Residue replacements in a minibinder against a DUF4398 protein

The target is a DUF4398 domain-containing protein from a Planctomycetota bacterium: MKYLIICLIAFSLTGCASLQRALETAERTRDAMEGAGVELRDAMEIAETAREKYMQALKEGDNNKVLAALTALQSAEDERRSRELRFDETRKAFDVAKTELERAKAQDSYLEGVLGLIIGGIVGGGGGFVTGRKRKDR

The starting design is a minibinder of 69 residues: SKEEEEKAKRVFEENVKELREIGKENGVSEDKVEDGIEILKKIADSKFSPDLKIELMKDPFRVIAKEFQ

In silico complex, binder last:
């Protein structure tokens, strides 16, 4: 009995730390994804502007301007493609972090339920309502 | 993809052929026709994705063909 209770308390503390790490990772990866998204959006605007300059050079009939605009557009598209790949990488990292967060939440909820049953069974039911008391206190 | 690269090459070849034909039919100077072909070739030889190559080739053909008419 004594060793089982100690192991369950240690397991709960491990689950709390795991949840905290999962939360921090999810926040970090979300911030990275948002930053990469802004950079991608900026690169898309630059590429769109380069394409407009290409069209204008075509209308002017200046072959050298057209070829120069195509070179600039290629550089802008290379940058846009690079930012898109980076956004996809950060989105995948965030998706993984979300999955791990959901697992950590489920583990933490299970351990809270098990502790509530053990405390409730030993103490005569008081432990479960102590958890509910958080709702009234805050 | 391999299929999209082949499509872009076919679009390039078709646009070059059509531009030469329209140029001959409308009596456009060979220099103007070659300028248009040079632009199409620059696009085809570029690092653009196949989809973007096709889109960009539409723009020169559309503008150049209008001048032939």
């Amino acid at each position: 009995m004594k060793y089982l209770i100690i192991c369950l308390i240690a397991f709960s503390l491990t689950g709390c730390a795991s949840l905290q790490r999962a939360l921090e990772t999810a926040e970090r990866t979300r911030d990275a994804m948002e930053g990469a998204g802004v950079e991608l959006r900026d690169a898309m605007e630059i590429a769109e502007t380069a394409r407009e300059k290409y069209m204008q050079a075509l209308k002017e009939g200046d072959n050298n301007k057209v070829l120069a605009a195509l070179t600039a557009l290629q550089s802008a598209e290379d940058e846009r493609r690079s930012r898109e790949l980076r956004f996809d990488e950060t989105r995948k990292a965030f998706d993984v972090a979300k999955t791990e967060l959901e697992r950590a939440k489920a583990q933490d909820s299970y351990l809270e339920g098990v502790l509530g049953l053990i405390i409730g069974g030993i103490v005569g039911g008081g432990g479960g309502f102590v958890t509910g008391r958080k709702r009234k206190d805050r | 993809s391999k299929e999209e690269e082949e499509k872009a090459k076919r679009v390039f070849e078709e646009n070059v052929k059509e531009l030469r034909e329209i140029g001959k039919e409308n009596g456009v100077s060979e220099d103007k026709v070659e300028d248009g072909i040079e632009i199409l070739k620059k696009i085809a030889d570029s690092k653009f994705s196949p989809d973007l190559k096709i889109e960009l080739m539409k723009d020169p053909f559309r503008v150049i063909a209008k001048e032939f008419q």

The site is mostly helical and runs from target Arg51 to Arg81, mixing hydrophobic side chains with polar and charged ones. From the binder's second helix, Ile39, Lys42 and Ile43 cover target Val66, Leu67 and Leu70. The following loop lies by target Gln74, and the third helix meets target Arg51, Tyr54, Met55, Leu58, Leu73 and Glu77.

None of these binders has been made or tested; all structures and binding effects are computed. Each round starts from the best design so far, called the template, and is judged against it.

In round 1, are F48Y and R62Q together a help, a hindrance, or neither? A large hindrance, the prediction says. In the binder's loop, Phe48 rests against target Leu73, Gln74 and Glu77, while Arg62 in the third helix has no lasting contact. The variant cannot be placed reliably on the target. Tyrosine's added hydroxyl may be hard to accommodate, but the two replacements cannot be judged separately. The starting design remains the template.

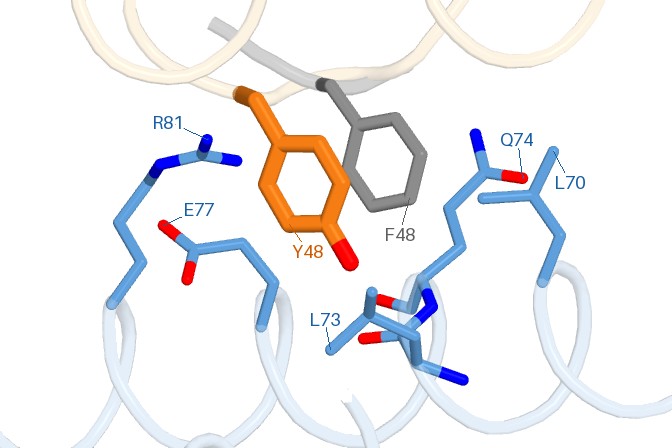
F48Y with target Leu70, Leu73, Gln74, Glu77 and Arg81, showing the old side chain in gray, the new one in orange and the target's residues in blue. Dashes in these pictures mark polar contacts in a single prediction; the discussion ignores those that don't recur across predictions.

For round 2, imagine a binder that differs from the template only by K47N and D59H. How would its affinity compare? It is predicted to be higher. Binder Lys47, in the loop, makes a backbone hydrogen bond to target Gln74; Asn47 instead hydrogen-bonds to target Asp78 and makes a backbone bond to Arg81. In the third helix, binder Asp59 lies against target Met55, whereas His59 has no steady partner in this model. The new loop bonds are a plausible cause, though neither replacement is tried alone. Both enter the template.

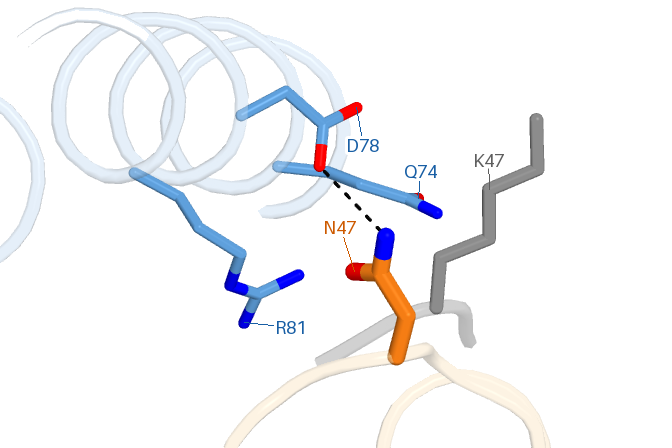
K47N with target Gln74, Asp78 and Arg81.

In which direction does N47R shift affinity in round 3? Upward; predicted affinity rises. Binder Asn47 bonds to target Asp78 and Arg81, while Arg47 forms a salt bridge with Asp78, lies along Gln74 and makes a backbone hydrogen bond to it. Arginine probably suits this spot because its long chain can pack while carrying a positive charge to the carboxylate. Arg47 is carried forward.

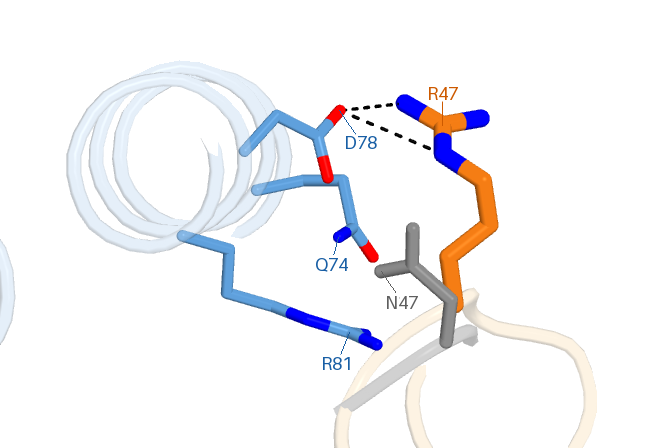
N47R with target Gln74, Asp78 and Arg81.

Does the binder bind better with E38K and L52F in round 4? No, it is predicted to bind worse. Binder Glu38, in the second helix, only grazes target Leu67, and Lys38 keeps no steady contact. In the third helix, binder Leu52 meets target Glu77, and the larger Phe52 reaches Leu73 as well. These contacts do not explain the decline, which could come from the ring's bulk or the charge reversal. Neither replacement is kept.

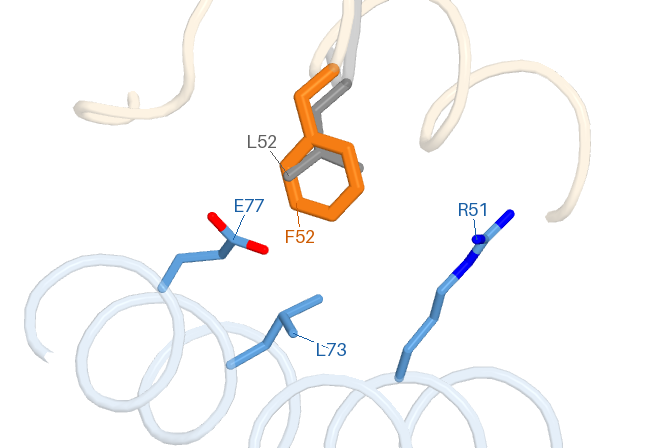
L52F with target Arg51, Leu73 and Glu77.

Is the round 5 pair, H59V and P60I, an upgrade? No, a large predicted downgrade. In the current template's third helix, His59 does rest on target Met55, and Pro60 sits against target Tyr54 and Leu58. No dependable binding arrangement emerges for the variant. Valine and isoleucine both branch close to the backbone and may fit poorly here, though either could be responsible. The template stands.

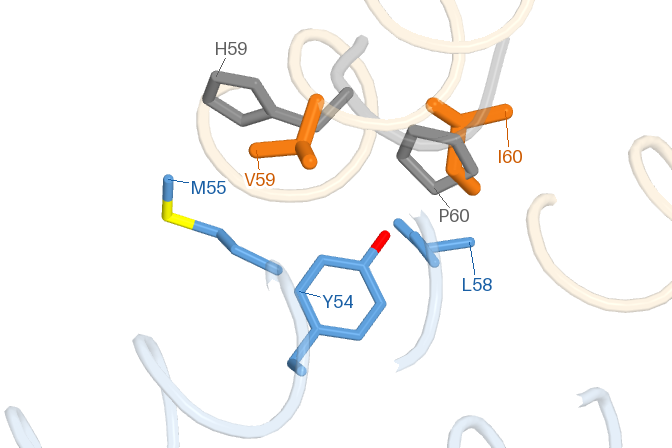
H59V and P60I with target Tyr54, Met55 and Leu58.

If the L52R variant of round 6 were made, would it lose grip on the target? Yes, its grip is expected to loosen greatly. Binder Leu52 lies against target Glu77, so arginine might seem to offer a salt bridge, yet the variant finds no convincing position. Leucine may be covering the nonpolar stem of the glutamate, where a charge could be costly to bury, particularly with target Arg51 nearby. Leu52 stays.

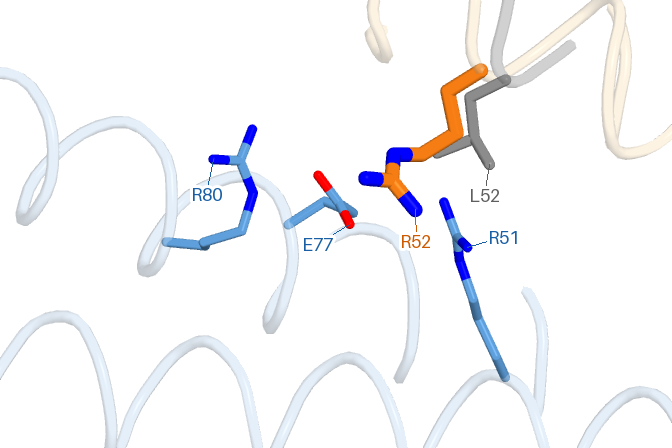
L52R, laid onto the earlier design's pose, with target Arg51, Glu77 and Arg80.

What is the verdict on G36S in round 7: help, hindrance, or neither? Neither, really, as modelled. Binder position 36 is in the second helix and has no steady target contact as glycine or as serine. Elsewhere, the hydrogen bond from binder Lys42 to target Thr71 disappears at no evident cost, which suggests that it contributes little. The template keeps Gly36.

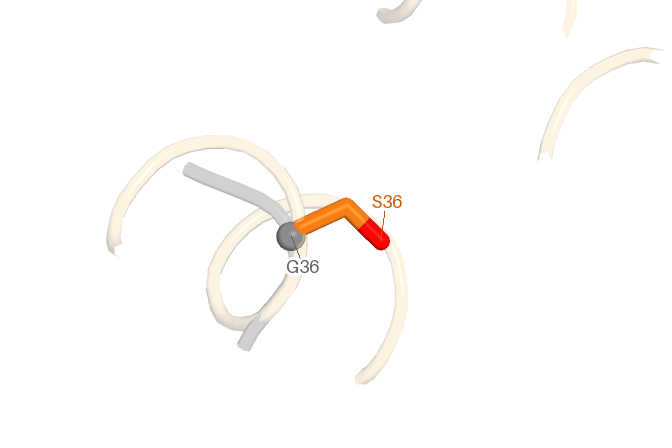
G36S, with no target residue close enough to be drawn.

Suppose the only difference from the template in round 8 is I39A. How would affinity compare? It is predicted to be far lower. Binder Ile39 presses on target Val66 from the second helix, whereas Ala39 merely brushes Val66 and Leu70. Alanine generally favors helices, but its single methyl group probably leaves this hydrophobic part of the interface underfilled. Ile39 is retained.

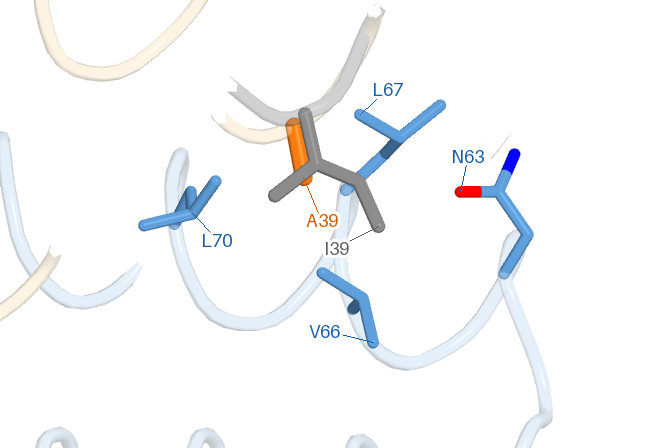
I39A with target Asn63, Val66, Leu67 and Leu70.

Which way do I43M and P60L move affinity in round 9? Downward, with a steep predicted drop. Binder Ile43, in the second helix, contacts target Leu70, and binder Pro60 contacts target Tyr54 and Leu58. The variant's placement is too uncertain to reveal new contacts. Both replacements are still hydrophobic, so shape may be the trouble: methionine is more flexible than isoleucine, and leucine projects farther than proline. Their shares are unknown, and both are discarded.

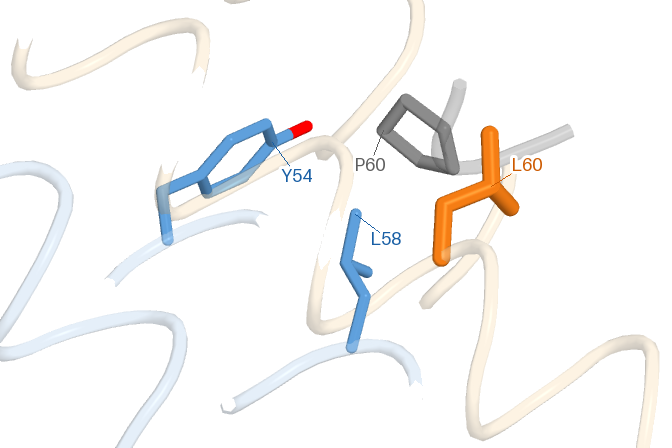
P60L, laid onto the earlier design's pose, with target Tyr54 and Leu58.

In round 10, is binding better with L52I and P60E? No, it is computed to be much worse. The template sets Leu52 against target Glu77 and Pro60 against target Tyr54 and Leu58, but the variant gives no trustworthy complex. Glutamate would bring a charge to a largely nonpolar patch, and isoleucine moves the branch point at position 52. Either could disturb the fit, and the template is unchanged.

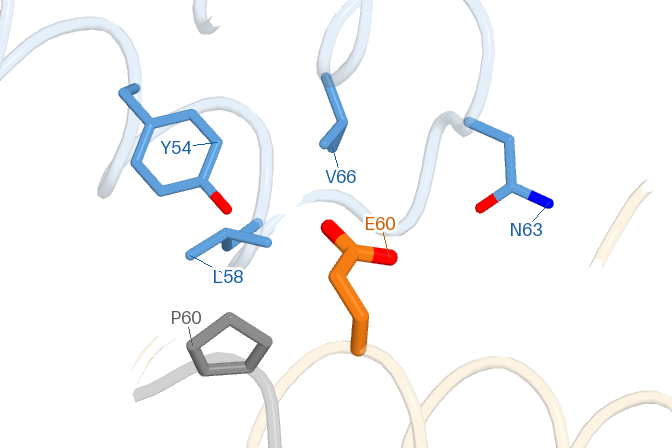
P60E with target Tyr54, Leu58, Asn63 and Val66.

Do K42F and F48Q make an upgrade in round 11? No, the prediction is a severe downgrade. Binder Lys42, in the second helix, lies across target Leu67 and Leu70 and hydrogen-bonds to Thr71, while binder Phe48 covers target Leu73, Gln74 and Glu77. It is unclear where the variant would sit. One replacement removes a charged tip and the other trades an aromatic face for a polar amide; this round alone cannot say which matters. Neither is adopted.

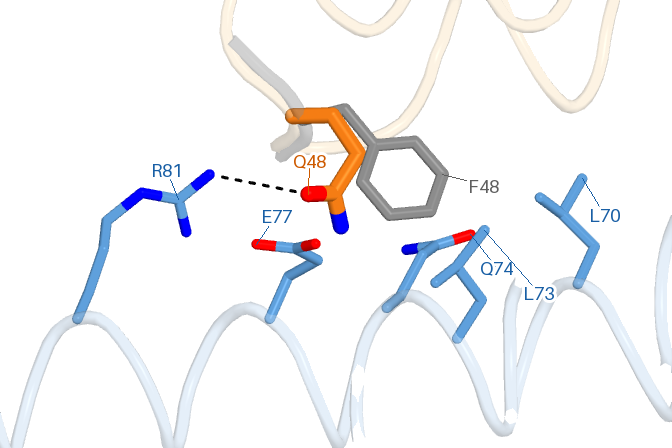
F48Q with target Leu70, Leu73, Gln74, Glu77 and Arg81.

Would the binder lose grip with D35G in round 12? No, its predicted grip stays about the same. Binder Asp35, in the second helix, touches target Asn63 and hydrogen-bonds to it, while Gly35 hardly reaches it. Such a polar contact may be worth little because water can supply similar bonds. With no gain, the template keeps Asp35.

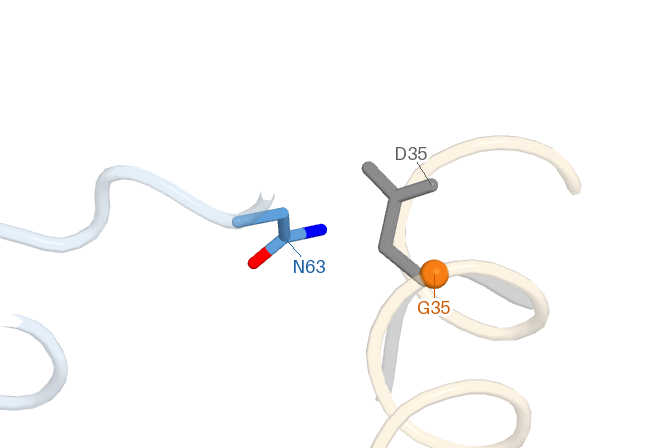
D35G with target Asn63.

In round 13, does K42F alone help, hinder, or do neither? Neither, by the prediction. Binder Phe42 covers target Leu67 and Leu70 as Lys42 does, but cannot make the hydrogen bond to Thr71; meanwhile binder Phe48 gains contact with Leu70. Either a ring or lysine's hydrocarbon stem seems adequate over these leucines. This points to F48Q as the likelier cause of the loss in round 11. Lys42 remains in the template.

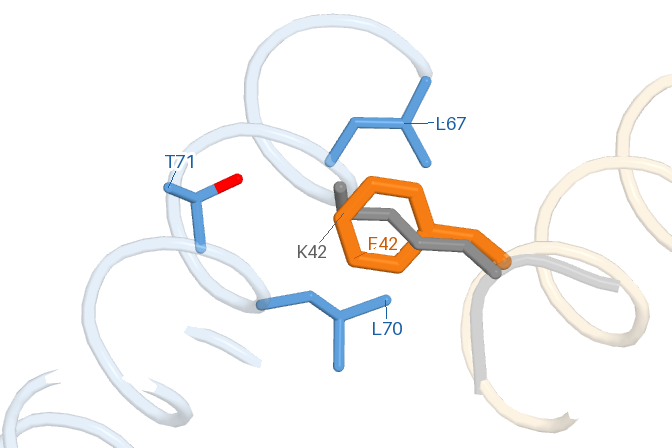
K42F with target Leu67, Leu70 and Thr71.

Picture the template with only P60A changed in round 14. How would its affinity compare? The computed affinity is higher. Binder Pro60 touches target Tyr54 and Leu58, while Ala60 keeps only Leu58, so added contact is not the explanation. Proline lacks a backbone amide hydrogen and tends to distort helices. Alanine may relieve that strain in the third helix while staying small, unlike the isoleucine, leucine and glutamate of the earlier pairs. Ala60 joins the template.

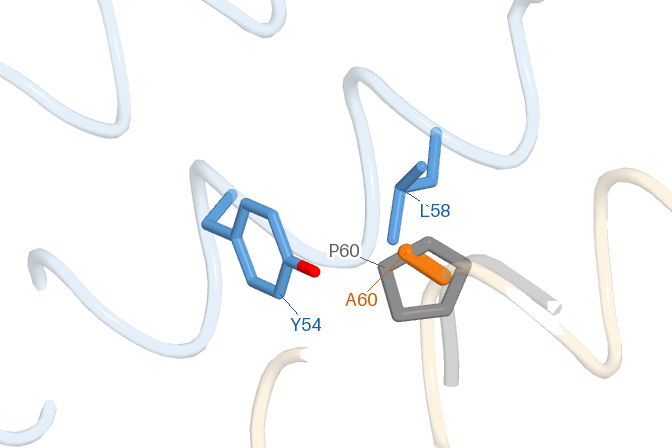
P60A with target Tyr54 and Leu58.

Where does R47M send affinity in round 15? Sharply downward, according to the prediction. Binder Arg47 has its salt bridge to target Asp78, packing against Gln74, and backbone hydrogen bonds to Gln74 and Arg81. Met47 only skims Gln74 and Arg81. Farther away, binder Ile39 loses touch with target Asn63, and binder Lys42 loses its bond to target Thr71. Methionine is long but nonpolar, so polar bonding to Asp78, which Asn47 also offers, may help seat the loop. Arg47 stays.

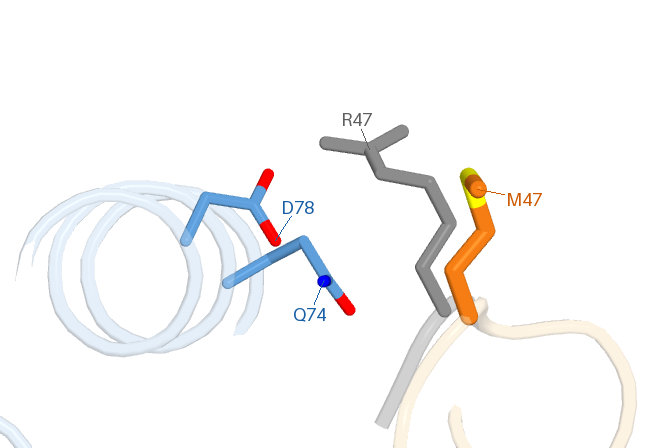
R47M with target Gln74 and Asp78.

Does the binder hold the target better with F48L and A60Q in round 16? No, modelled binding is far worse. Binder Leu48 still meets target Leu73, Gln74 and Glu77, but lacks the backbone hydrogen bond to Gln74 that Phe48 makes in this template. Binder Ala60 sits against target Leu58, whereas Gln60 only grazes Tyr54 and Leu58. Binder Asp35 also parts from target Asn63, and binder Lys42 from target Leu70 and Thr71. These scattered losses suggest a shifted fit, which either replacement could cause. Both are dropped.

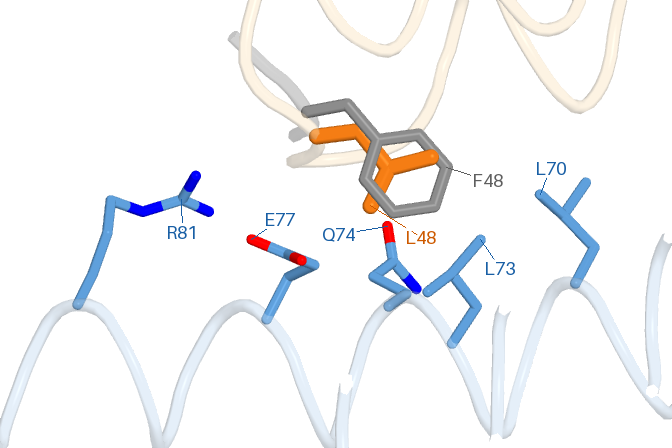
F48L with target Leu70, Leu73, Gln74, Glu77 and Arg81.

Is D35Y with F48V an upgrade in round 17? No, it is a large predicted downgrade. Binder Asp35 rests on target Asn63 and binder Phe48 on target Leu73, Gln74 and Glu77, while the variant has no well-defined place on the target. Valine may be too short to stand in for the ring. However, tolerance of glycine at position 35 does not establish room for tyrosine, so the cause stays open. The template is kept.

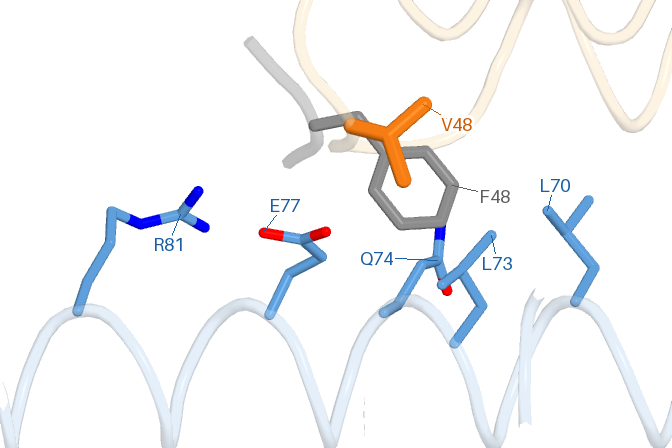
F48V with target Leu70, Leu73, Gln74, Glu77 and Arg81.

The best design overall is the template from round 14. It differs from the start by K47R, D59H and P60A, and is predicted to bind far better, with a confidently modelled interface.

Its sequence is: SKEEEEKAKRVFEENVKELREIGKENGVSEDKVEDGIEILKKIADSRFSPDLKIELMKHAFRVIAKEFQ

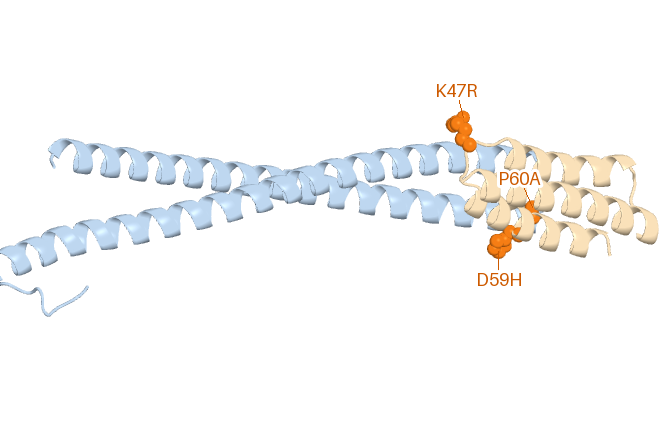
The whole final complex, with the target in pale blue, the binder in pale orange and the side chains that differ from the start as orange spheres.

For this target, the predictions favor a well-filled hydrophobic interface with a polar anchor in the binder's loop. Single replacements give the clearest support to three binder positions: arginine at 47 to pair with target Asp78, a substantial hydrophobic side chain such as isoleucine at 39 against target Val66, and a small, helix-friendly alanine at 60 against target Leu58. They also favor leucine over arginine at binder position 52, despite the neighboring target Glu77.

Binder Phe48 appears worth keeping over target Leu73, Gln74 and Glu77, and larger or polar residues at binder position 60 appear worth avoiding, although both lessons rest on paired replacements. Binder Ile43, Leu56 and Val63 complete the modelled hydrophobic face, His59 meets target Met55, and Glu55 pairs with target Arg51, but none is examined alone. Binder positions 35, 36 and 42 accept glycine, serine and phenylalanine, respectively, without clear predicted gain or loss. The predictions argue most directly against trimming position 39 to alanine, making position 47 nonpolar, and putting a positive charge at position 52 merely because an acid lies close by.